# Substitutions in an antibody Fv against a Thermoanaerobaculum SCP2 domain-containing protein

The target is an SCP2 domain-containing protein from Thermoanaerobaculum.

Target sequence: MELAKLFSQEGGEALRAAINAQERWQKEAAGWTAALGLVVEQSAGSQALLVKLENGTCQEVRPVAEAELEHADFVLRGSESLWRGILSGQVDPVGAVFMGKLKVARGNVMALSARTGAARLLLETAKGVLEGLA

Starting Fv, with heavy chain (HC) and light chain (LC) each numbered sequentially: VH: EVQLVESGGGLVQPGGSLRLSCAASGFTISDYNISWVRQAPGKGLEWVASINPYTGYSDYADSVKGRFTISADTSKNTAYLQMNSLRAEDTAVYYCARDKGDDFAFALWGQGTLVTVSS VL: DIQMTQSPSSLSASVGDRVTITCRASQDIGDELAWYQQKPGKAPKLLIYSASSLESGVPSRFSGSGSGTDFTLTISSLQPEDFATYYCQQYGGEYYTFGQGTKVEIK

Structure prediction before any mutation:
């Protein structure tokens, strides 16, 4: 599983399109306006995705430098092995966040609790996108 | 002085219940994850359950899921393990442990409390 | 579930010997591995976290190495107080899993 394929312009656009096509997304993300950062720690730096939501619609998903996440509402930061576990379905992302294994580097973990369904669906969709980018 | 002290162990019949306590001193438990780890006589270590007392989120080993409940009372700085439907294979010394906060290795351990499940 | 296979199950050694204990994970866990020492009747004691980071207060003769699936604990010059059982433990997956333990005995 190559995380770099998801953390790319092509991977980001595929995720944006796929998540907006999910019927469940409209219910789970209803009314949610937020900027989210997903950060993978690596031995020589990091890879990051910016996910912009506006009133329940995913407007943009693109790779960014980690510094561009300074004003995101939430930043989820984890090791490469943790992200591989989440995106393979071996690790429950909600559990990972609330046990602190996937760190909420920006934002409040309790404030994110109202959106666990949307967050889970986003990551499940990302798994499917990554598998399709073979 | 930073420590964890377990209590509540004892002899119980199969199918019975027991509640273990893990009292923390010298630190605030809501700053860390708290776990229970057990060791059957002459055997290795087995993780049982963990809780983040700040979020209230908990997780369990498959061998105890549905029978054991981990909880925390932050006002008493104490974690608990409620053990129901006990079986002979639950016989063990039960340790509570605390992580490092920014790493999930178990940096601090209590002395352990013995639970014996026998007819 | 991630299985941890520890070897050897026991060994005999003399004071001053170099001792090596290995631990293998059934899948890639990165560096999310700890080593513990346990003496009879006592709680485990953390030696190494993040595969290679020495816990505060632990003698420098203990070292850890490895990443991915293969990990090693080394005691460079065994001391009398080092006769104990050693456990590896992964925390890279959803659950925590310990190795079966390695008993280090005096020869």
């Amino acid at each position: 599983m190559e995380l770099a394929k998801l953390f790319s312009q092509e991977g980001g656009e595929a995720l944006r399109a796929a998540i907006n096509a999910q019927e469940r997304w409209q219910k789970e993300a209803a009314g949610w306006t937020a900027a989210l950062g997903l950060v993978v720690e690596q031995s020589a730096g990091s890879q990051a995705l910016l996910v912009k939501l506006e009133n329940g619609t995913c407007q943009e998903v693109r790779p960014v430098a980690e510094a561009e996440l300074e004003h995101a509402d939430f930043v989820l930061r984890g090791s490469e092995s943790l992200w591989r576990g989440i995106l393979s379905g071996q690790v429950d992302p909600v559990g990972a966040v609330f046990m602190g294994k996937l760190k909420v580097a920006r934002g409040n973990v309790m404030a994110l609790s109202a959106r666990t369904g949307a967050a889970r669906l986003l990551l499940e969709t990302a798994k499917g996108v990554l598998e399709g980018l073979a | 002085e930073v420590q964890l002290v377990e209590s509540g162990g004892g002899l119980v019949q199969p199918g019975g219940s027991l509640r273990l306590s893990c009292a923390a001193s010298g630190f605030t438990i809501s700053d860390y994850n708290i776990s229970w780890v057990r060791q059957a006589p002459g055997k290795g270590l087995e993780w049982v359950a963990s809780i983040n007392p700040y979020t209230g989120y908990s997780d369990y080993a498959d061998s105890v899921k549905g029978r054991f409940t981990i909880s925390a009372d932050t006002s008493k700085n104490t974690a608990y393990l409620q053990m129901n439907s006990l079986r002979a294979e639950d016989t063990a010394v039960y340790y509570c442990a605390r992580d490092k906060g920014d790493d999930f290795a178990f940096a601090l351990w209590g002395q352990g409390t013995l639970v014996t499940v026998s007819s | 579930d991630i299985q941890m296979t520890q070897s050897p199950s026991s060994l005999s050694a003399s004071v001053g010997d170099r001792v090596t204990i290995t631990c293998r994970a059934s899948q890639d866990i990165g560096d999310e591995l700890a080593w513990y020492q346990q003496k009879p009747g006592k709680a485990p004691k953390l030696l190494i976290y993040s595969a290679s980071s020495l816990e505060s207060g632990v003698p420098s003769r203990f070292s850890g190495s490895g990443s991915g699936t293969d990990f090693t604990l080394t005691i460079s010059s065994l001391q009398p107080e080092d006769f104990a059982t050693y456990y590896c433990q992964q925390y890279g997956g959803e659950y925590y899993t310990f190795g079966q333990g390695t008993k280090v005995e005096i020869k």

All structures and outcomes below are computed predictions, and none has been checked by experiment.

## 1. HC position 57

If the binder is edited by Y to L at HC position 57, it is predicted to bind much less strongly. In the parent sequence, this CDR-H2 tyrosine lies against target G95, F98 and M99. The mutant cannot be placed reliably on the target, suggesting that a branched aliphatic group is a poor replacement for the flat ring.

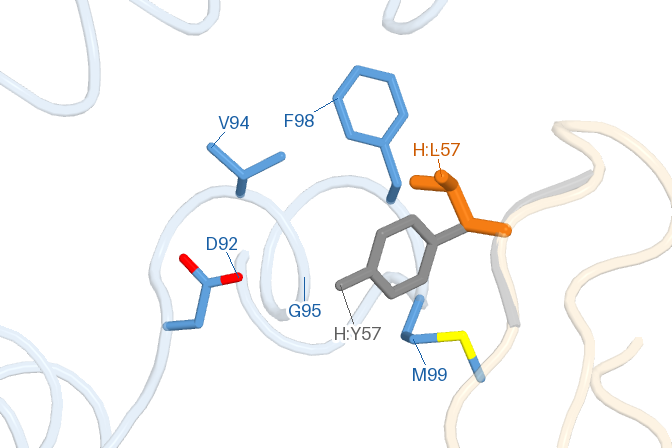
Y to L at HC 57, laid onto the parent pose near target G95, F98 and M99, with the old side chain gray, the new one orange and target residues blue. In every panel, a dashed line is a polar contact in that particular model; only those that persist from model to model count as bonds in the text.

## 2. HC position 54 and LC position 96

Where Y to I at HC position 54 and Y to R at LC position 96 are made together, predicted affinity slips. HC Y54 in CDR-H2 rests on target V109, and LC Y96 in CDR-L3 grazes target K101, but neither replacement keeps a stable contact. HC T55 also loses target M110, although the LC Y91 backbone gains a hydrogen bond to target K101. The two substitutions' effects cannot be separated.

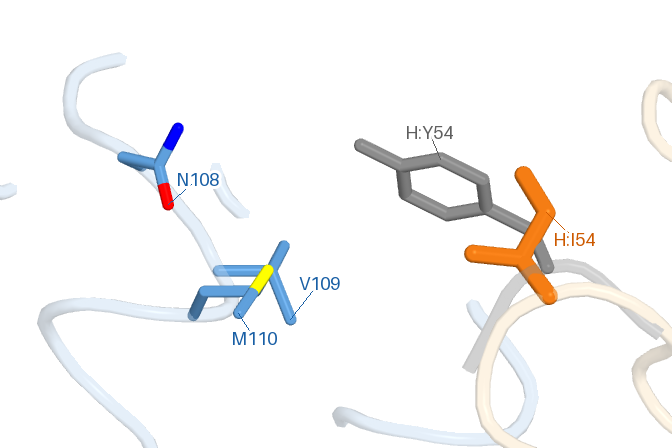
Y to I at HC 54, with target N108, V109 and M110.

## 3. LC position 96

The predicted consequence of Y to D at LC position 96 is weakened binding. Aspartate forms a salt bridge with target K101, which tyrosine only brushes, so the contacts do not explain the decline. The cost of stripping water from the charges may outweigh their attraction.

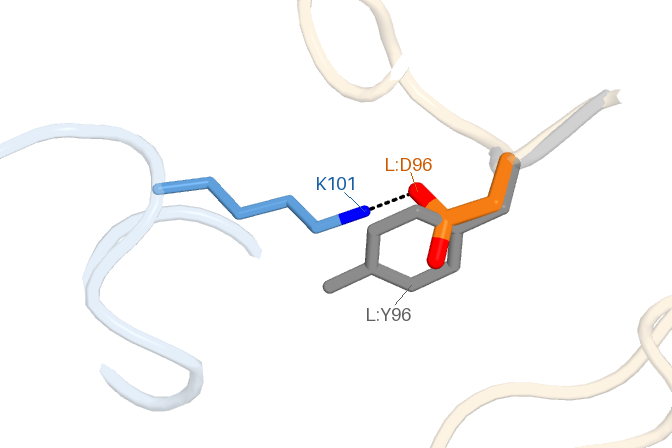
Y to D at LC 96 beside target K101, with the old binder laid onto the new pose.

## 4. HC position 54

With Y to F at HC position 54, the binder is expected to bind less strongly. As in mutant 2, this position loses target V109 and HC T55 loses target M110. Only a hydroxyl is removed, so that group may help position the loop, although no hydrogen bond from it to the target is seen.

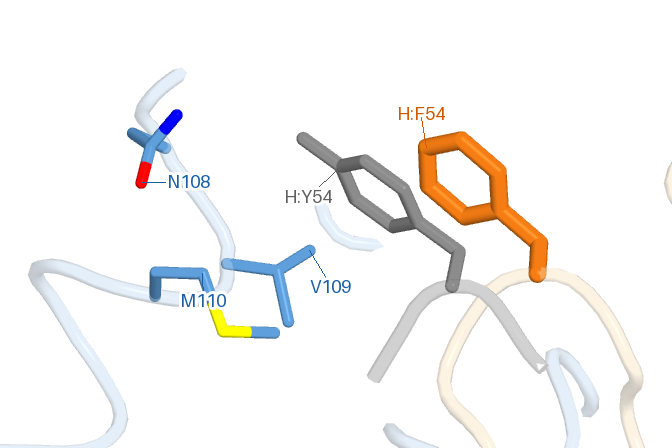
Y to F at HC 54, with target N108, V109 and M110.

## 5. HC position 57

Where Y to K is made at HC position 57, modelled affinity falls sharply. The tyrosine's packing against target G95, F98 and M99 gives way to an uncertain binding orientation. A flexible, charged side chain probably suits this nonpolar patch poorly. The starting Fv remains the parent sequence.

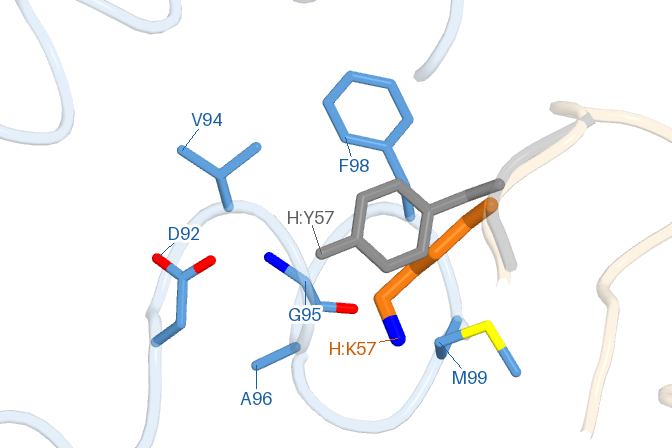
Y to K at HC 57, laid onto the parent pose near target G95, F98 and M99.

## 6. LC position 94

The computed consequence of E to Q at LC position 94 is strengthened binding. The CDR-L3 glutamate only skims target Q90, V91, D92 and K101, whereas glutamine packs against V91 and hydrogen-bonds to the D92 backbone. The amide likely helps by supplying a donor and removing negative charge near the target aspartate. This mutant becomes the parent sequence.

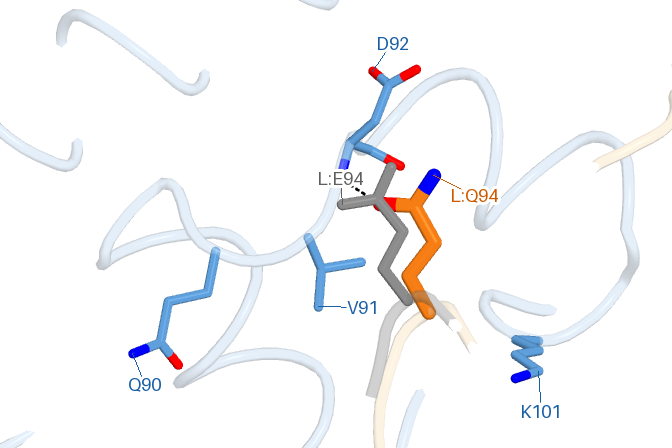
E to Q at LC 94, with target Q90, V91, D92 and K101.

## 7. HC position 55

If T to I is introduced at HC position 55, the binder is predicted to bind far less strongly. This CDR-H2 threonine hydrogen-bonds to the target F98 backbone and packs against F98, V109 and M110. Isoleucine keeps only the F98 packing. HC N52 also loses target M99, HC Y54 loses target V109, and LC Q27 loses its hydrogen bond to target Q90, suggesting a wider disturbance of the fit.

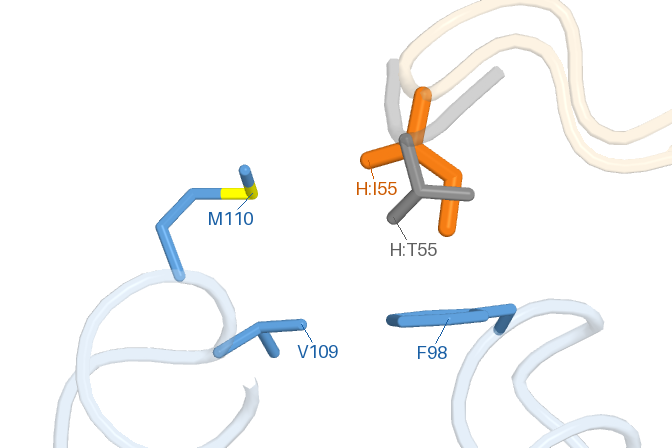
T to I at HC 55, with target F98, V109 and M110.

## 8. HC position 55

Where T to W is made at HC position 55, predicted affinity is roughly preserved. Tryptophan also lacks the hydrogen bond but, unlike isoleucine, still covers target F98, V109 and M110, which may matter more. HC Y54 loses target V109, while HC N52 gains packing on target F98, LC D28 a salt bridge to target R84, and LC Y96 a hydrogen bond to target K101. The parent sequence keeps threonine.

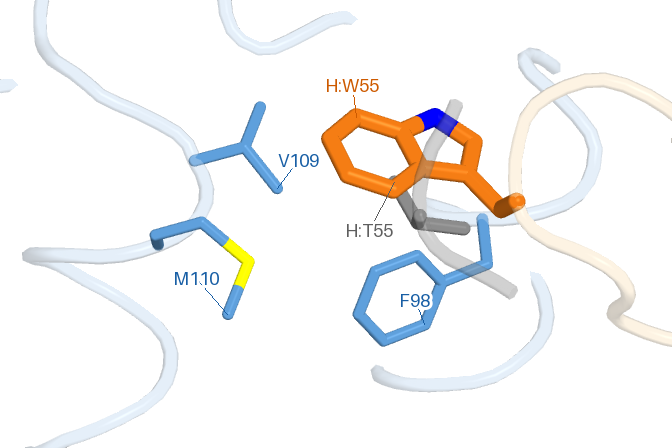
T to W at HC 55, with target F98, V109 and M110.

## 9. LC position 92

The expected consequence of G to L at LC position 92 is stronger binding. The CDR-L3 glycine scarcely reaches target S81, while leucine packs against S81, L82 and V91, plausibly filling a hydrophobic gap. HC N33 and LC Q27 gain packing on target M99 and Q90, respectively, and the LC Y91 backbone hydrogen-bonds to target K101. The substitution joins the parent sequence.

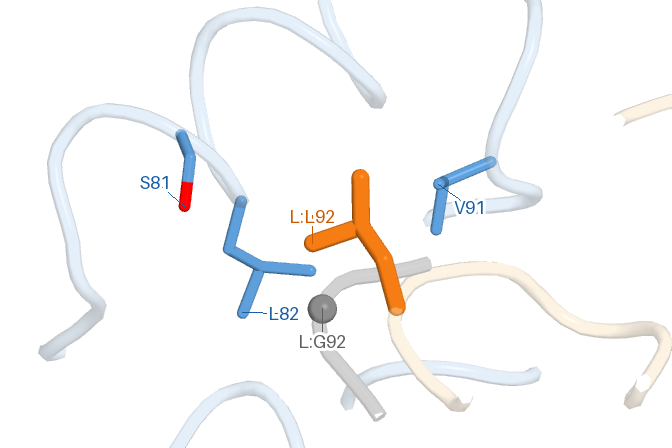
G to L at LC 92, with target S81, L82 and V91.

## 10. HC position 52

If the binder carries N to I at HC position 52, it is predicted to bind less strongly. Isoleucine retains this CDR-H2 asparagine's packing on target M99 but not its hydrogen bond to the F98 backbone. HC N33 loses both its hydrogen bond and its packing with target M99, and HC Y54 loses target V109. New contacts from HC F104 to target M99 and LC D28 to target R84 apparently do not compensate.

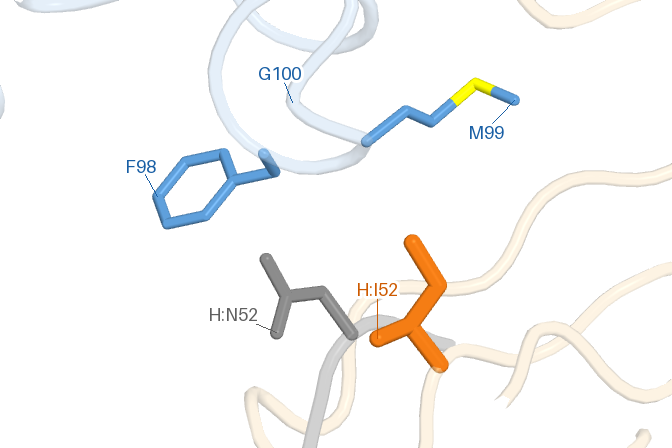
N to I at HC 52, with target F98, M99 and G100.

## 11. HC position 57

Where Y to S is made at HC position 57, computed affinity drops. Serine keeps target F98 but loses G95 and M99, and HC N33 no longer packs against target M99. Small, aliphatic and charged replacements all fare worse than tyrosine, pointing to a need for its broad ring.

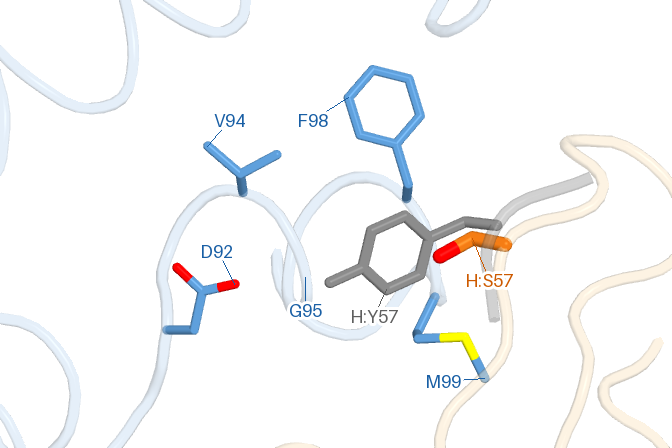
Y to S at HC 57, with target G95, F98 and M99.

## 12. LC positions 27 and 32

The predicted consequence of Q to Y at LC position 27 with E to A at LC position 32 is strengthened binding. Both lie in CDR-L1. Glutamine packs only against target Q90, whereas tyrosine spans G85, S88 and Q90 and hydrogen-bonds to S88 and the R84 backbone. LC E32 grazes target S79, and alanine makes no lasting contact.

The LC G30 backbone gains a hydrogen bond to target S81, while LC Y96 loses packing on target K101. A ring with a hydroxyl seems suited to this partly polar surface, but neither substitution is tested alone. Both enter the parent sequence.

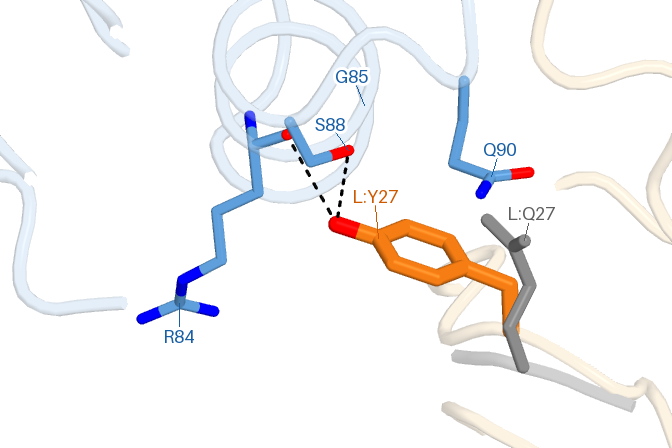
Q to Y at LC 27, with target R84, G85, S88 and Q90.

## 13. LC position 92

If the binder is reverted by L to G at LC position 92, it is expected to bind less strongly. Packing against target S81, L82 and V91 shrinks to marginal contact with the latter two. LC G30 loses its hydrogen bond to target S81, although LC Y27 gains one to the target G85 backbone. Together with mutant 9, this supports a space-filling role for leucine.

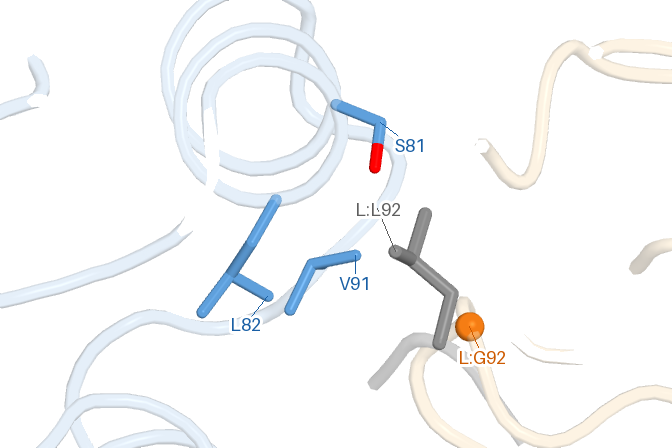
L to G at LC 92, with target S81, L82 and V91.

## 14. LC positions 30 and 92

Where G to D at LC position 30 and L to Q at LC position 92 are combined, predicted affinity falls steeply. Aspartate packs against target S81 in place of glycine's backbone hydrogen bond. Glutamine hydrogen-bonds to target S81 and keeps L82, but loses V91. LC Y27 loses its bond to the target R84 backbone and its packing on G85. Crowding at LC 30, polarity at LC 92, or both may be responsible.

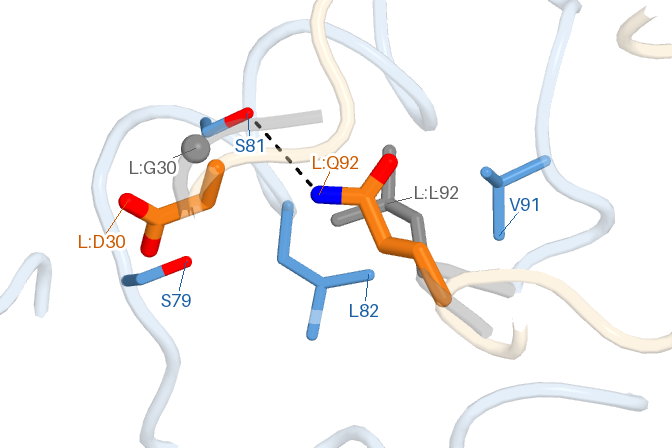
L to Q at LC 92 and G to D at LC 30, with target S79, S81, L82 and V91.

## 15. HC positions 54 and 57

The modelled consequence of Y to W at HC position 54 with Y to V at HC position 57 is greatly weakened binding. Tryptophan loses the tyrosine's contacts with target V109 and M110, and valine keeps F98 but not G95 or M99. HC T55, LC Y27 and LC G30 lose contacts with target V109, G85 and S81, respectively. Earlier single substitutions suggest that both positions could contribute.

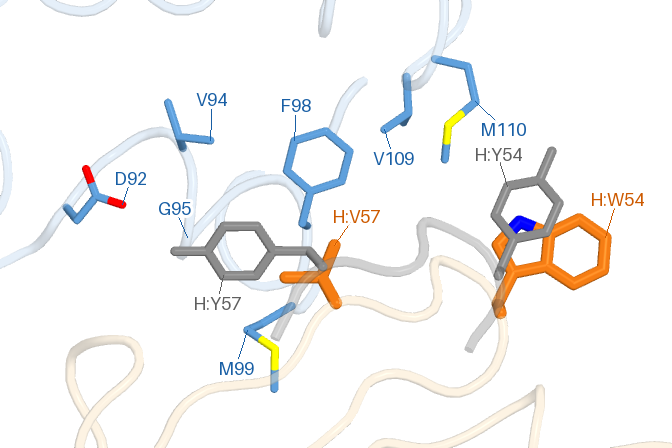
Y to V at HC 57 and Y to W at HC 54, with target G95, F98, M99, V109 and M110.

## 16. HC position 51

With I to M at HC position 51, the binder is predicted to bind about as strongly. Both side chains make only glancing contact with target M99, consistent with a peripheral position in CDR-H2. HC Y57 gains packing on target V94, and LC Y95 a hydrogen bond to the target Q90 backbone, without a clear benefit. The substitution is not retained.

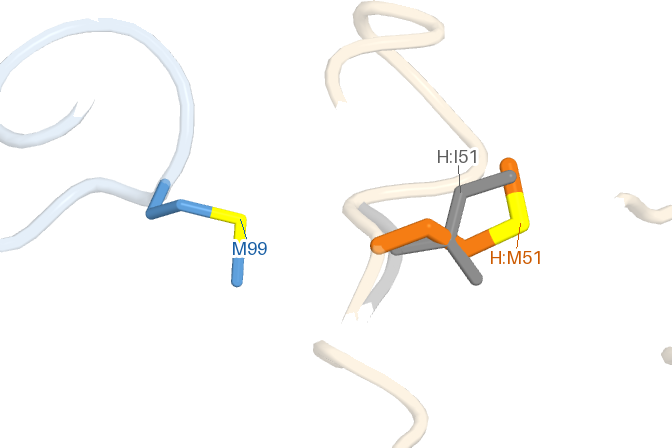
I to M at HC 51, with target M99.

## Best design and target preferences

Mutant 12 is the best design overall, with a confidently modelled interface and much stronger predicted binding than the starting Fv. It carries four substitutions, all in the LC: Y27, A32, L92 and Q94.

Final sequence: VH: EVQLVESGGGLVQPGGSLRLSCAASGFTISDYNISWVRQAPGKGLEWVASINPYTGYSDYADSVKGRFTISADTSKNTAYLQMNSLRAEDTAVYYCARDKGDDFAFALWGQGTLVTVSS VL: DIQMTQSPSSLSASVGDRVTITCRASYDIGDALAWYQQKPGKAPKLLIYSASSLESGVPSRFSGSGSGTDFTLTISSLQPEDFATYYCQQYLGQYYTFGQGTKVEIK

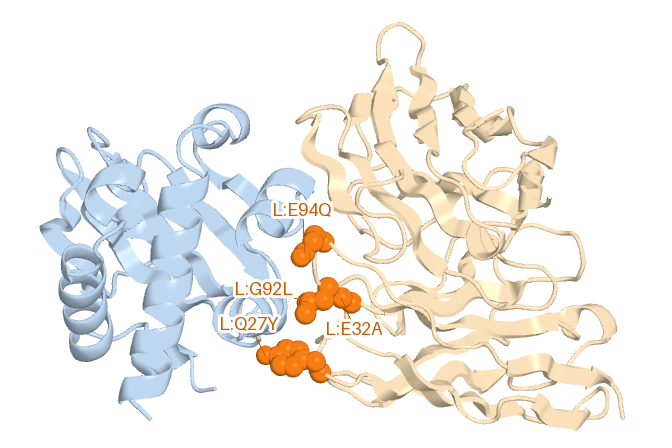
The final complex, with the target pale blue, the binder pale orange and side chains that differ from the start as orange spheres.

On the HC, the predictions favor tyrosines at 54 and 57, covering target V109 and M110 and target G95, F98 and M99, respectively. They favor threonine at 55, with tryptophan tolerated, and asparagine at 52 to bond to the target F98 backbone. HC N33 and F104, never varied, engage target M99 to K101.

On the LC, they favor hydrophobic leucine at 92 against target L82 and V91, neutral glutamine at 94 beside target D92, and tyrosine at 27 along target R84 to Q90, tested only with alanine at 32. LC Y96 and the backbones of LC Y91 and G93 hydrogen-bond to target K101, and the LC G30 backbone to target S81.

The predictions argue against replacing either of these HC tyrosines, placing isoleucine at HC 52 or 55, introducing charge at LC 96, or combining aspartate at LC 30 with glutamine at LC 92.